# A helical minibinder against a DUF2262 protein

A surface that mixes charged groups with aromatic rings poses two problems at once. Its rings offer nonpolar area to cover, but covering them can strip water from nearby charges, which then need partners. The site on this DUF2262 domain-containing protein from Actinomycetes was such a surface, and the binder that faced it was a 63-residue minibinder with two helices and a trailing loop.

Target sequence: MNYEFHDFETLVEIPGEWQVRLILSDDLDAAYVPLSPEMTARIAEALEEAPEWLAVARERIREEFPDGEVPELTSVCVLSEPLERWRFGVSFWLAEDREHGRGLQFAATETEGYTVVEYGGAEVAFY

Starting binder: LEQQYYDVAREIRVLKAIERRQPGPDPALEAEIRSLYALMHFLEGLVREERVANGLEPTRPRQ

The predicted pose of the binder on its target:
């Protein structure tokens, strides 16, 4: 996988989703240089595992909106270097709250998988 | 709509640069940044709705 960012963003494909915005937080030093092959591979692996964290995220949103439509994934934001323990955000568009959407932050490790560490409006995905 | 999205994104970058220079946490600045990210999402949603209404895919414009 090779990613080519413009203004910290690029469009990526995730199976079963529309094209999704992949964003590097501009707080990361890595966002200002070409990504290393190692960082690129770790991000690609996380995107391939999207069915796992999408299920977790959508279940969390369903707790608030049990009769709602399936939330639409809009962005994935890398919030820390994707090393042994890293953080990323995901944002969703919702028919039930088009103004605010919903956002989550995940903590990811190889041993514990994906854990929700923040939940709120879409802005939670980025900050 | 798209221009407004990018204008908001640029403002966020300015504010985050200011935040990085702060000696410690600034809750008022953090709230402003969160509010701008919320606005960015709202603008993105308006673009999505316009595209769907015109029979297009909801995909972000721009490549």
């Amino acid at each position: 996988m090779n990613y080519e960012f413009h203004d910290f963003e690029t469009l990526v494909e995730i199976p079963g989703e529309w094209q999704v915005r992949l964003i590097l937080s501009d707080d990361l030093d890595a966002a200002y240089v070409p990504l290393s092959p190692e960082m690129t591979a770790r991000i690609a692996e996380a995107l391939e595992e999207a069915p796992e964290w999408l299920a977790v995220a959508r279940e969390r949103i369903r707790e608030e909106f049990p009769d709602g439509e399936v939330p639409e994934l809009t962005s994935v934001c890398v919030l820390s270097e994707p090393l042994e323990r890293w953080r990323f955000g995901v944002s969703f568009w919702l028919a039930e709250d088009r103004e605010h959407g919903r956002g989550l932050q995940f903590a990811a490790t190889e041993t514990e998988g994906y854990t929700v560490v923040e939940y709120g409006g879409a802005e939670v995905a980025f900050y | 709509l798209e221009q407004q999205y990018y204008d908001v994104a640029r403002e966020i970058r300015v504010l985050k640069a200011i935040e990085r220079r702060q000696p410690g946490p600034d809750p008022a600045l953090e709230a402003e940044i969160r509010s701008l990210y919320a606005l960015m999402h709202f603008l993105e949603g308006l673009v999505r709705e316009e595209r769907v209404a015109n029979g297009l895919e909801p995909t972000r414009p721009r490549q």

Every structure and binding outcome described here came from computational prediction, and none was measured. In each round, a variant with one or more swaps was made from the running best and compared with it. Residues belong to the binder unless identified as the target's.

## The helices and their charged surroundings

Round 1 combined Y37R/F42E/R48P in the second helix. Y37 had rested against target E123, F126 and Y127, and F42 against target E99, while R48 had touched target W93 and paired with target E72. Carrying these swaps, the binder was probably far weaker than the running best. It could not be placed reliably on the target. Lost aromatic surface, repulsion between acids and a helix-breaking proline were all plausible causes.

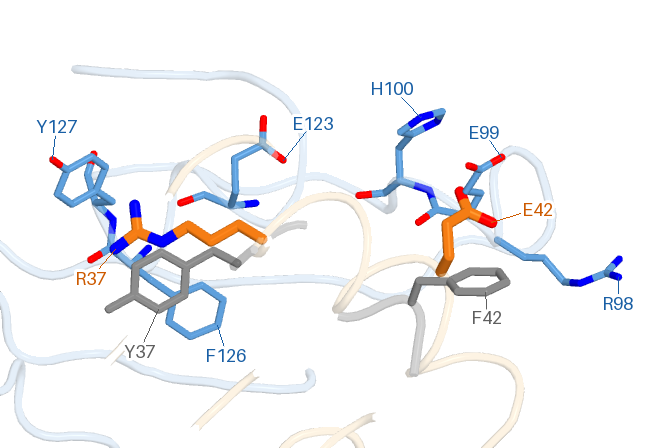
Y37R/F42E laid onto the earlier pose, with old side chains gray, new ones orange, and target R98, E99, H100, E123, F126 and Y127 blue. These views use one predicted model apiece and draw its polar contacts as dashes; the discussion ignores those that don't recur across predictions.

In round 2, E19M/E49Q replaced two acids: E19 had hydrogen-bonded to target Y127, and E49 had formed a salt bridge with target R98. The prediction classed this mutant as affinity-reducing. M19 still lay against the tyrosine, but Q49 found no lasting partner. Either lost polar interaction could have accounted for the decline.

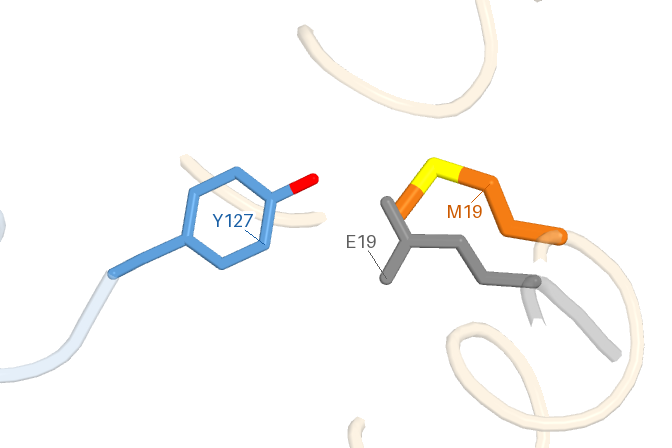
E19M beside target Y127.

Round 3 introduced Y5E/F42Y/R48E. Y5 had hydrogen-bonded to target E9 and R21, F42 had touched target E99, and R48 had engaged target E72 and W93. Relative to the running best, the swaps left the predicted association about the same. Y42 kept its neighbour, whereas E5 and E48 made no steady contact. The binder shifted, and R34 gained interactions with target E118, V124 and Y127, which may have offset the losses.

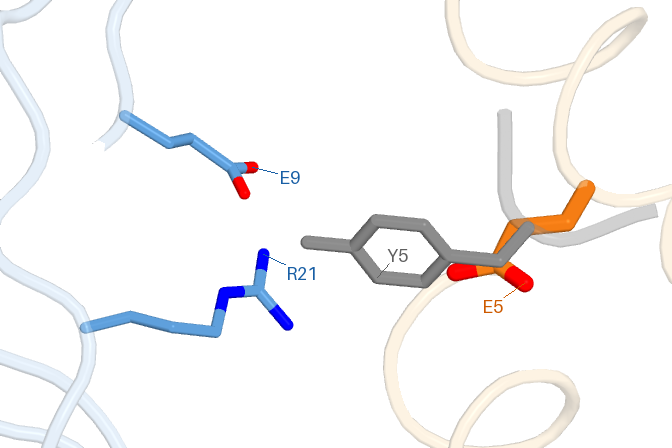
Y5E with target E9 and R21.

Round 4 tested E19I/R60K, removing the hydrogen bond to target Y127 and a tail arginine that had lain against the similarly charged target R21. This form was predicted to grip the target about as tightly as before. I19 only grazed the tyrosine, and K60 only grazed target W18 and Q19. Relief of repulsion may have balanced the lost contacts, or neither change mattered much.

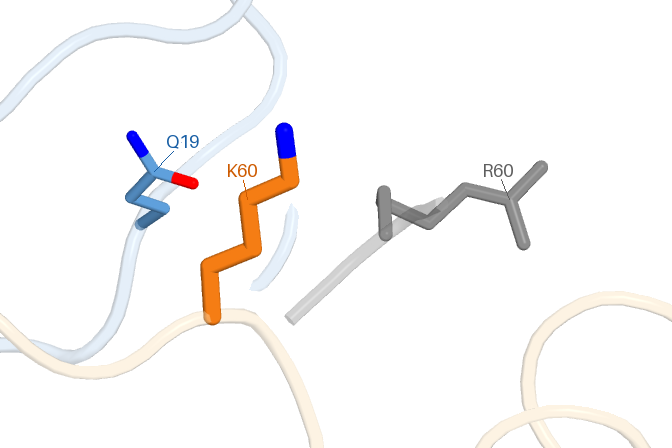
R60K near target Q19, with the old binder laid onto the new pose.

## The middle of the second helix and outlying contacts

Round 5 brought together A38L/E49K/R60K. The small A38 had touched target E123, E49 had paired with target R98, and R60 had adjoined target R21. With these swaps, the binder was predicted to be stronger, and it became the running best. L38 reached target H100 as well as E123, K49 exchanged the salt bridge for contact with target W93, and K60 had no regular partner. Fuller packing by leucine and less repulsion in the tail were both reasonable explanations, which this round could not separate.

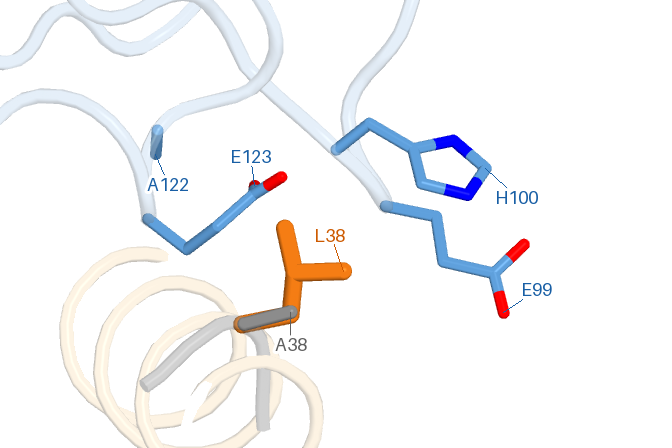
A38L among target E99, H100, A122 and E123.

In round 6, R34A/L38V shortened two side chains. R34 had lain along target E123 and Y127, and L38 along target H100 and E123. The mutant was classed as strongly affinity-reducing in the prediction. A34 no longer reached the tyrosine, although V38 retained both neighbours. The shorter reach may have mattered, as may valine's branching next to the backbone, which suits a helix poorly.

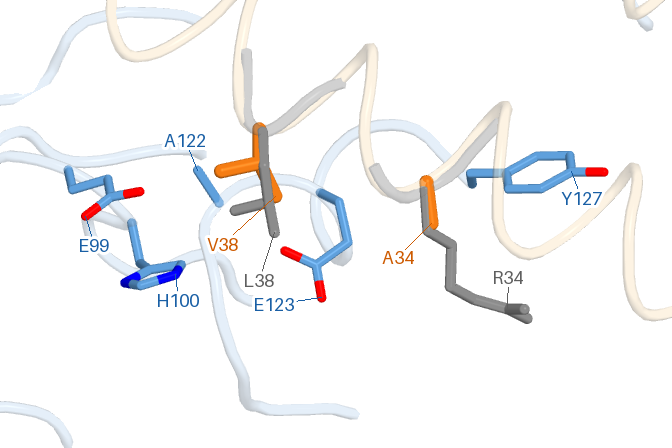
R34A/L38V facing target E99, H100, A122, E123 and Y127.

Round 7 made the single swap K60V, at a tail position then without a steady contact. Relative to the running best, it did not appreciably alter the modelled association. V60 made a backbone hydrogen bond to target R21, and R13 gained a salt bridge to target D7, but Y5 let go of target E9. The gains and losses apparently cancelled, and lysine was retained.

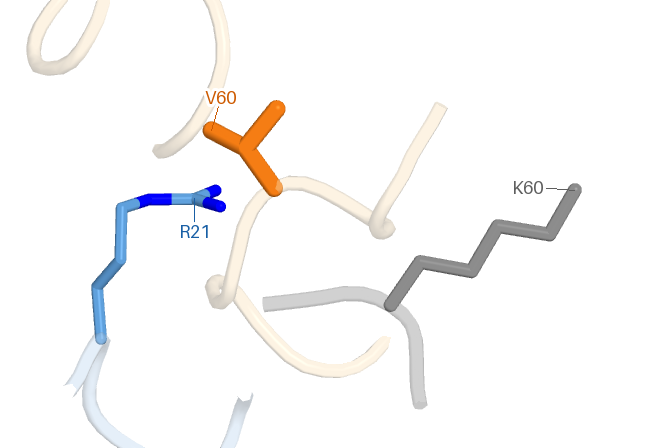
K60V beside target R21, with the old binder laid onto the new pose.

Round 8 paired Y5F with L38A. Y5 had touched target E9 and R21, hydrogen-bonding to the former, and L38 had spanned target H100 and E123. The Y5F/L38A form was expected to grip less tightly. F5 kept only target R21, and A38 only target E123. This fitted a packing role for leucine, although the missing tyrosine hydroxyl could also have contributed.

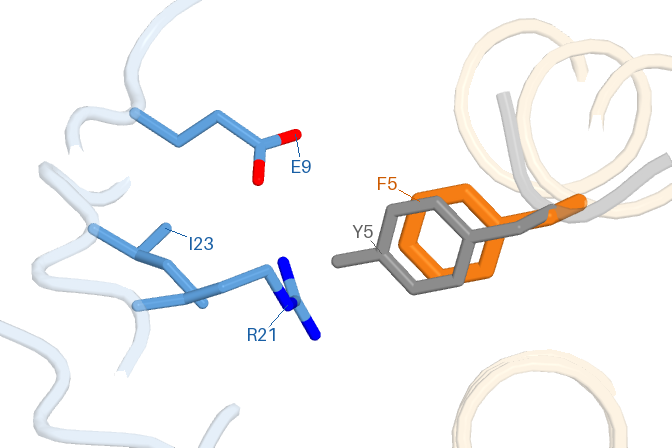
Y5F near target E9, R21 and I23.

## The far end of the second helix

Round 9 applied E44S/R48M. E44 had formed a salt bridge with target R21, and R48 another with target E72 while also touching target T74. By computation, the mutant was affinity-reducing. S44 hydrogen-bonded to target R21, M48 met target W18, and H41 lost touch with target W93 and G101. Giving up both ion pairs was a possible cause, though round 3 had shown that R48 could be replaced without a net penalty in another setting.

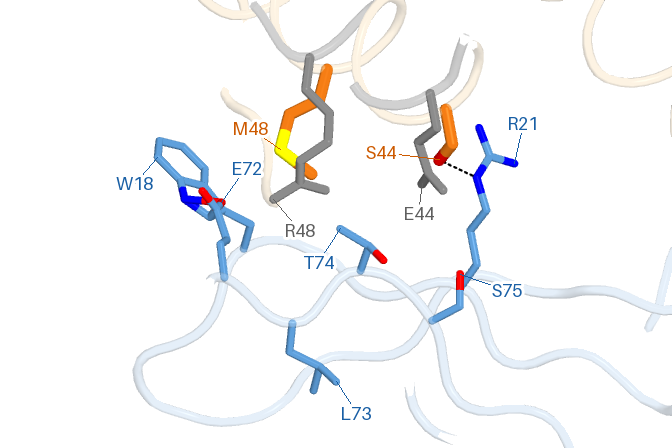
E44S/R48M with target W18, R21, E72 and T74.

Round 10 examined G45K alone, where glycine had just brushed target W93. Relative to the running best, the swap greatly weakened the predicted association. No dependable bound arrangement emerged. The helix probably passed too close to the target here to admit a long, charged side chain, so a residue with almost no contacts could still matter through its small size.

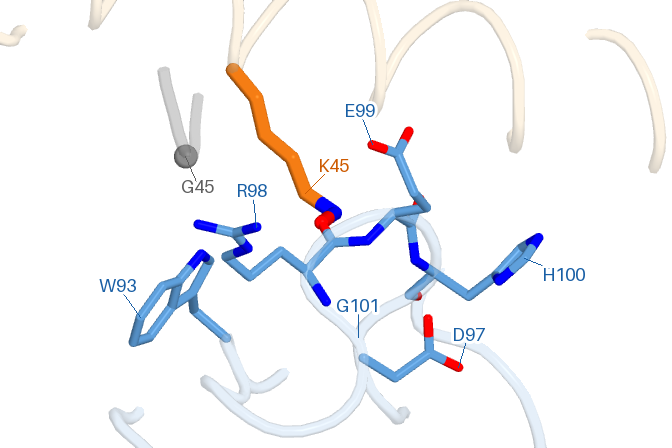
G45K beside target W93 and the stretch from D97 to G101.

## The first helix and the target's loops

Round 11 combined Y6I/F42R/P58I. Y6 had hydrogen-bonded to target R21, F42 had leaned on target E99, and P58 had sat against target W18. This form was modelled as gripping less tightly. R42 gained a salt bridge and a hydrogen bond to the backbone of target E99, but I6 disengaged and I58 merely skimmed target W18 and Q19. An exposed ion pair competes with water, and this one may have been too little to repay the losses.

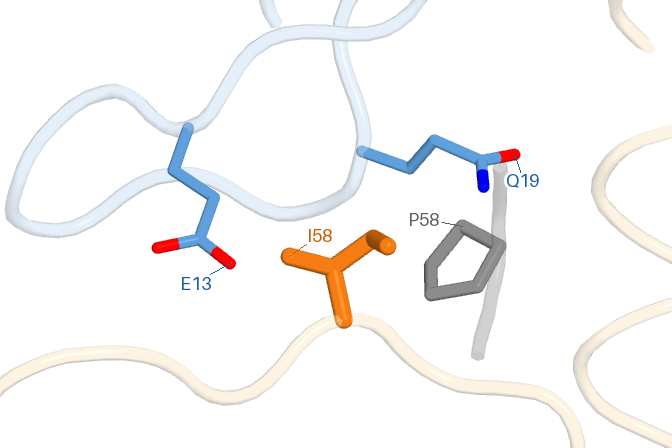
P58I near target E13 and Q19, with the old binder laid onto the new pose.

In round 12, R13A/F42S trimmed one side chain on each helix. R13 had covered target F8 and D26, and F42 target E99. Carrying both swaps, the binder was probably much weaker than the running best. The prediction gave it no trustworthy position, so new contacts could not be assigned. Loss of packing bulk at either site, or both, was the likely reason.

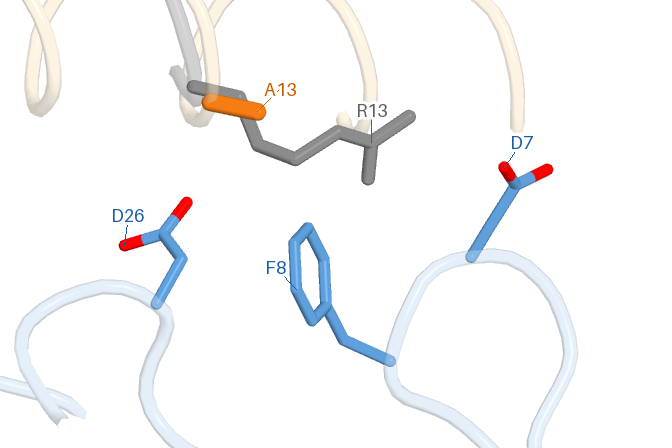
R13A with target D7, F8 and D26.

## Around the target's aromatic rings

Round 13 tested K49E/K60V. K49 had lain against target W93, while K60 had lacked a stable partner. The mutant was predicted to be strongly affinity-enhancing and became the running best. E49 kept the tryptophan contact and restored the salt bridge to target R98. V60 made its backbone hydrogen bond to target R21, and H41 gained contacts with target H100 and G101. Since K60V alone had been neutral, the charge reversal probably supplied most of the gain, although the swaps may have cooperated. By inference, round 5 had succeeded despite E49K.

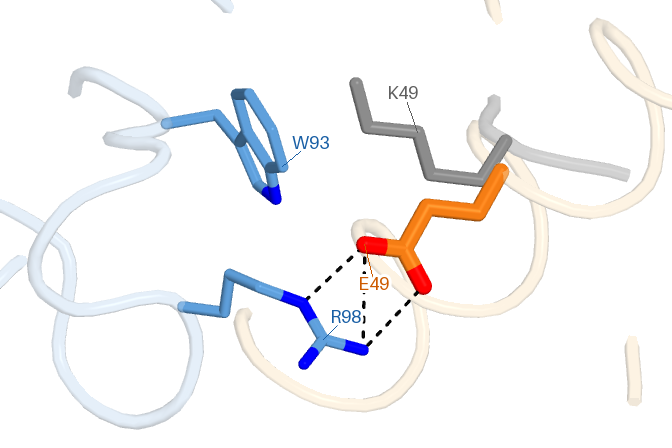
K49E with target W93 and R98.

Round 14 introduced E30S/P58Y at residues that had rested on target Y127 and W18, respectively. Relative to the running best, the pair sharply weakened the computed association. Yet S30 added a hydrogen bond to the tyrosine, and Y58 touched both target W18 and Q19, so the local contacts did not explain the result. Elsewhere, H41 lost its newly gained interactions and E57 left target W18, hinting at a poorer overall fit.

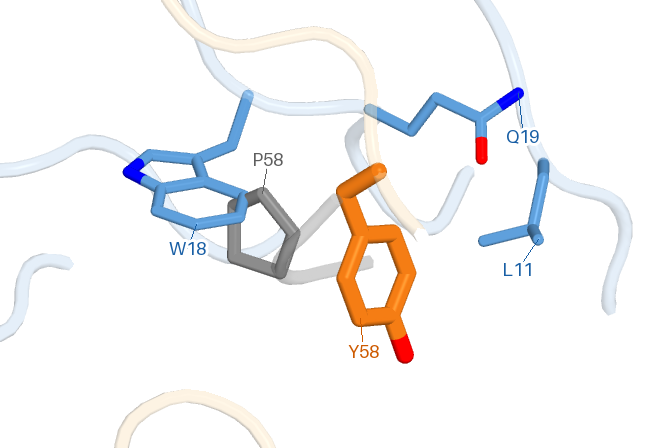
P58Y near target L11, W18 and Q19, with the old binder laid onto the new pose.

Round 15 isolated Y37V, replacing a ring that had spread across target E123, F126 and Y127. The Y37V form was predicted to hold the target less tightly. Valine retained the first two contacts but fell short of target Y127, to which E19 also lost its hydrogen bond. The broad ring seemed to provide a reach that valine lacked.

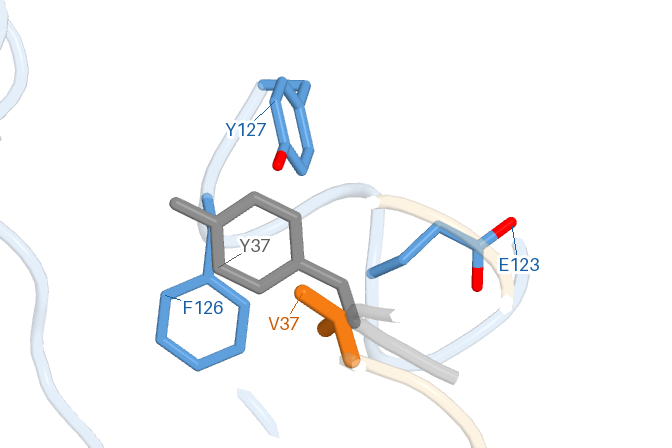
Y37V facing target E123, F126 and Y127.

Round 16 made the swaps L38K/E49F. L38 had contacted target H100 and E123, while E49 had touched target W93 and paired with target R98. With these changes, the binder was expected to be far weaker than the running best. K38 lost the histidine and formed no salt bridge with target E123. F49 touched both former neighbours but could not pair with a charge. The result suggested that mere contact could not replace suitable chemistry, though neither swap was tested separately.

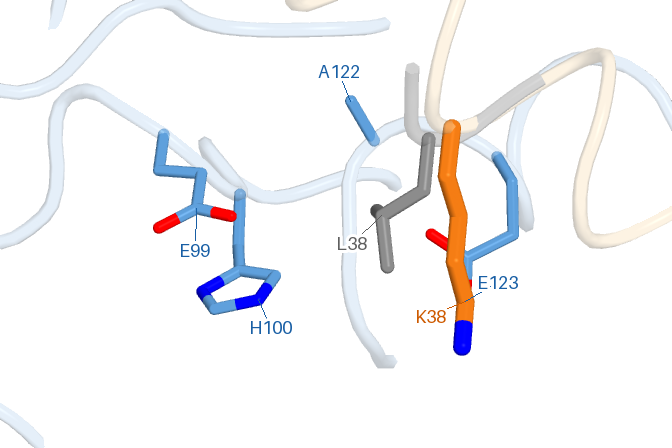
L38K among target E99, H100, A122 and E123.

## The tail and the target's strands

Round 17 tested R62L near the tip of the tail, where arginine had touched target L11. The prediction classed the mutant as affinity-enhancing, and it became the running best. L62 lay along target E9, T10 and L11, and P61 gained a backbone hydrogen bond to target R21. Leucine probably fitted the nonpolar parts of this strand better and helped to seat the adjacent backbone.

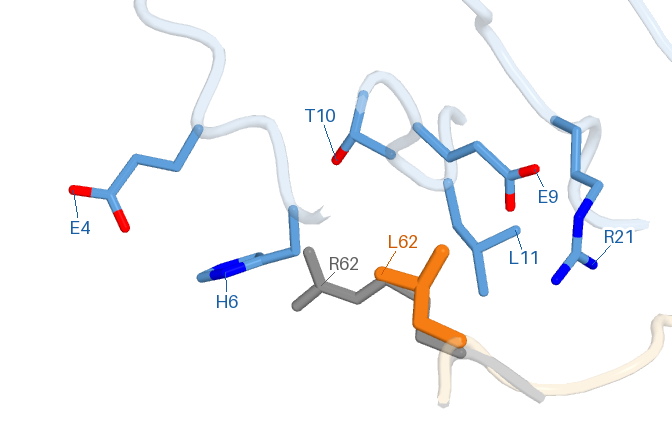
R62L with target E4, H6, E9, T10, L11 and R21.

## What the target wanted from a binder

The best design overall was that of round 17. It differed from the start by A38L/R60V/R62L and was predicted to bind far better, through a confidently modelled interface.

Final binder: LEQQYYDVAREIRVLKAIERRQPGPDPALEAEIRSLYLLMHFLEGLVREERVANGLEPTVPLQ

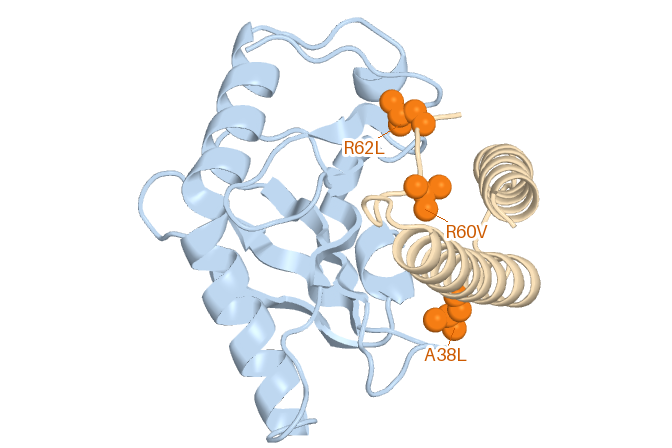
The whole final complex, with the target pale blue, the binder pale orange and the side chains that differ from the start as orange spheres.

The predictions favored a second helix with a broad aromatic ring at 37 against target F126 and Y127, leucine at 38 beside target H100, glycine at 45, and glutamate at 49 opposite target R98. H41 sat amid this surface but was never varied. Long side chains at 13 and 34 and an aromatic at 42 also appeared useful, on the evidence of combined swaps. In the tail, the favored design had proline at 58 against target W18, backbone hydrogen bonds to target R21, and leucine at 62, while position 60 was comparatively tolerant.

The predictions disfavored lysine at 45 and valine at 37, along with variants that put proline into the second helix or removed the charges at 44 and 48 together. Added local contacts did not ensure better predicted binding when others were lost elsewhere.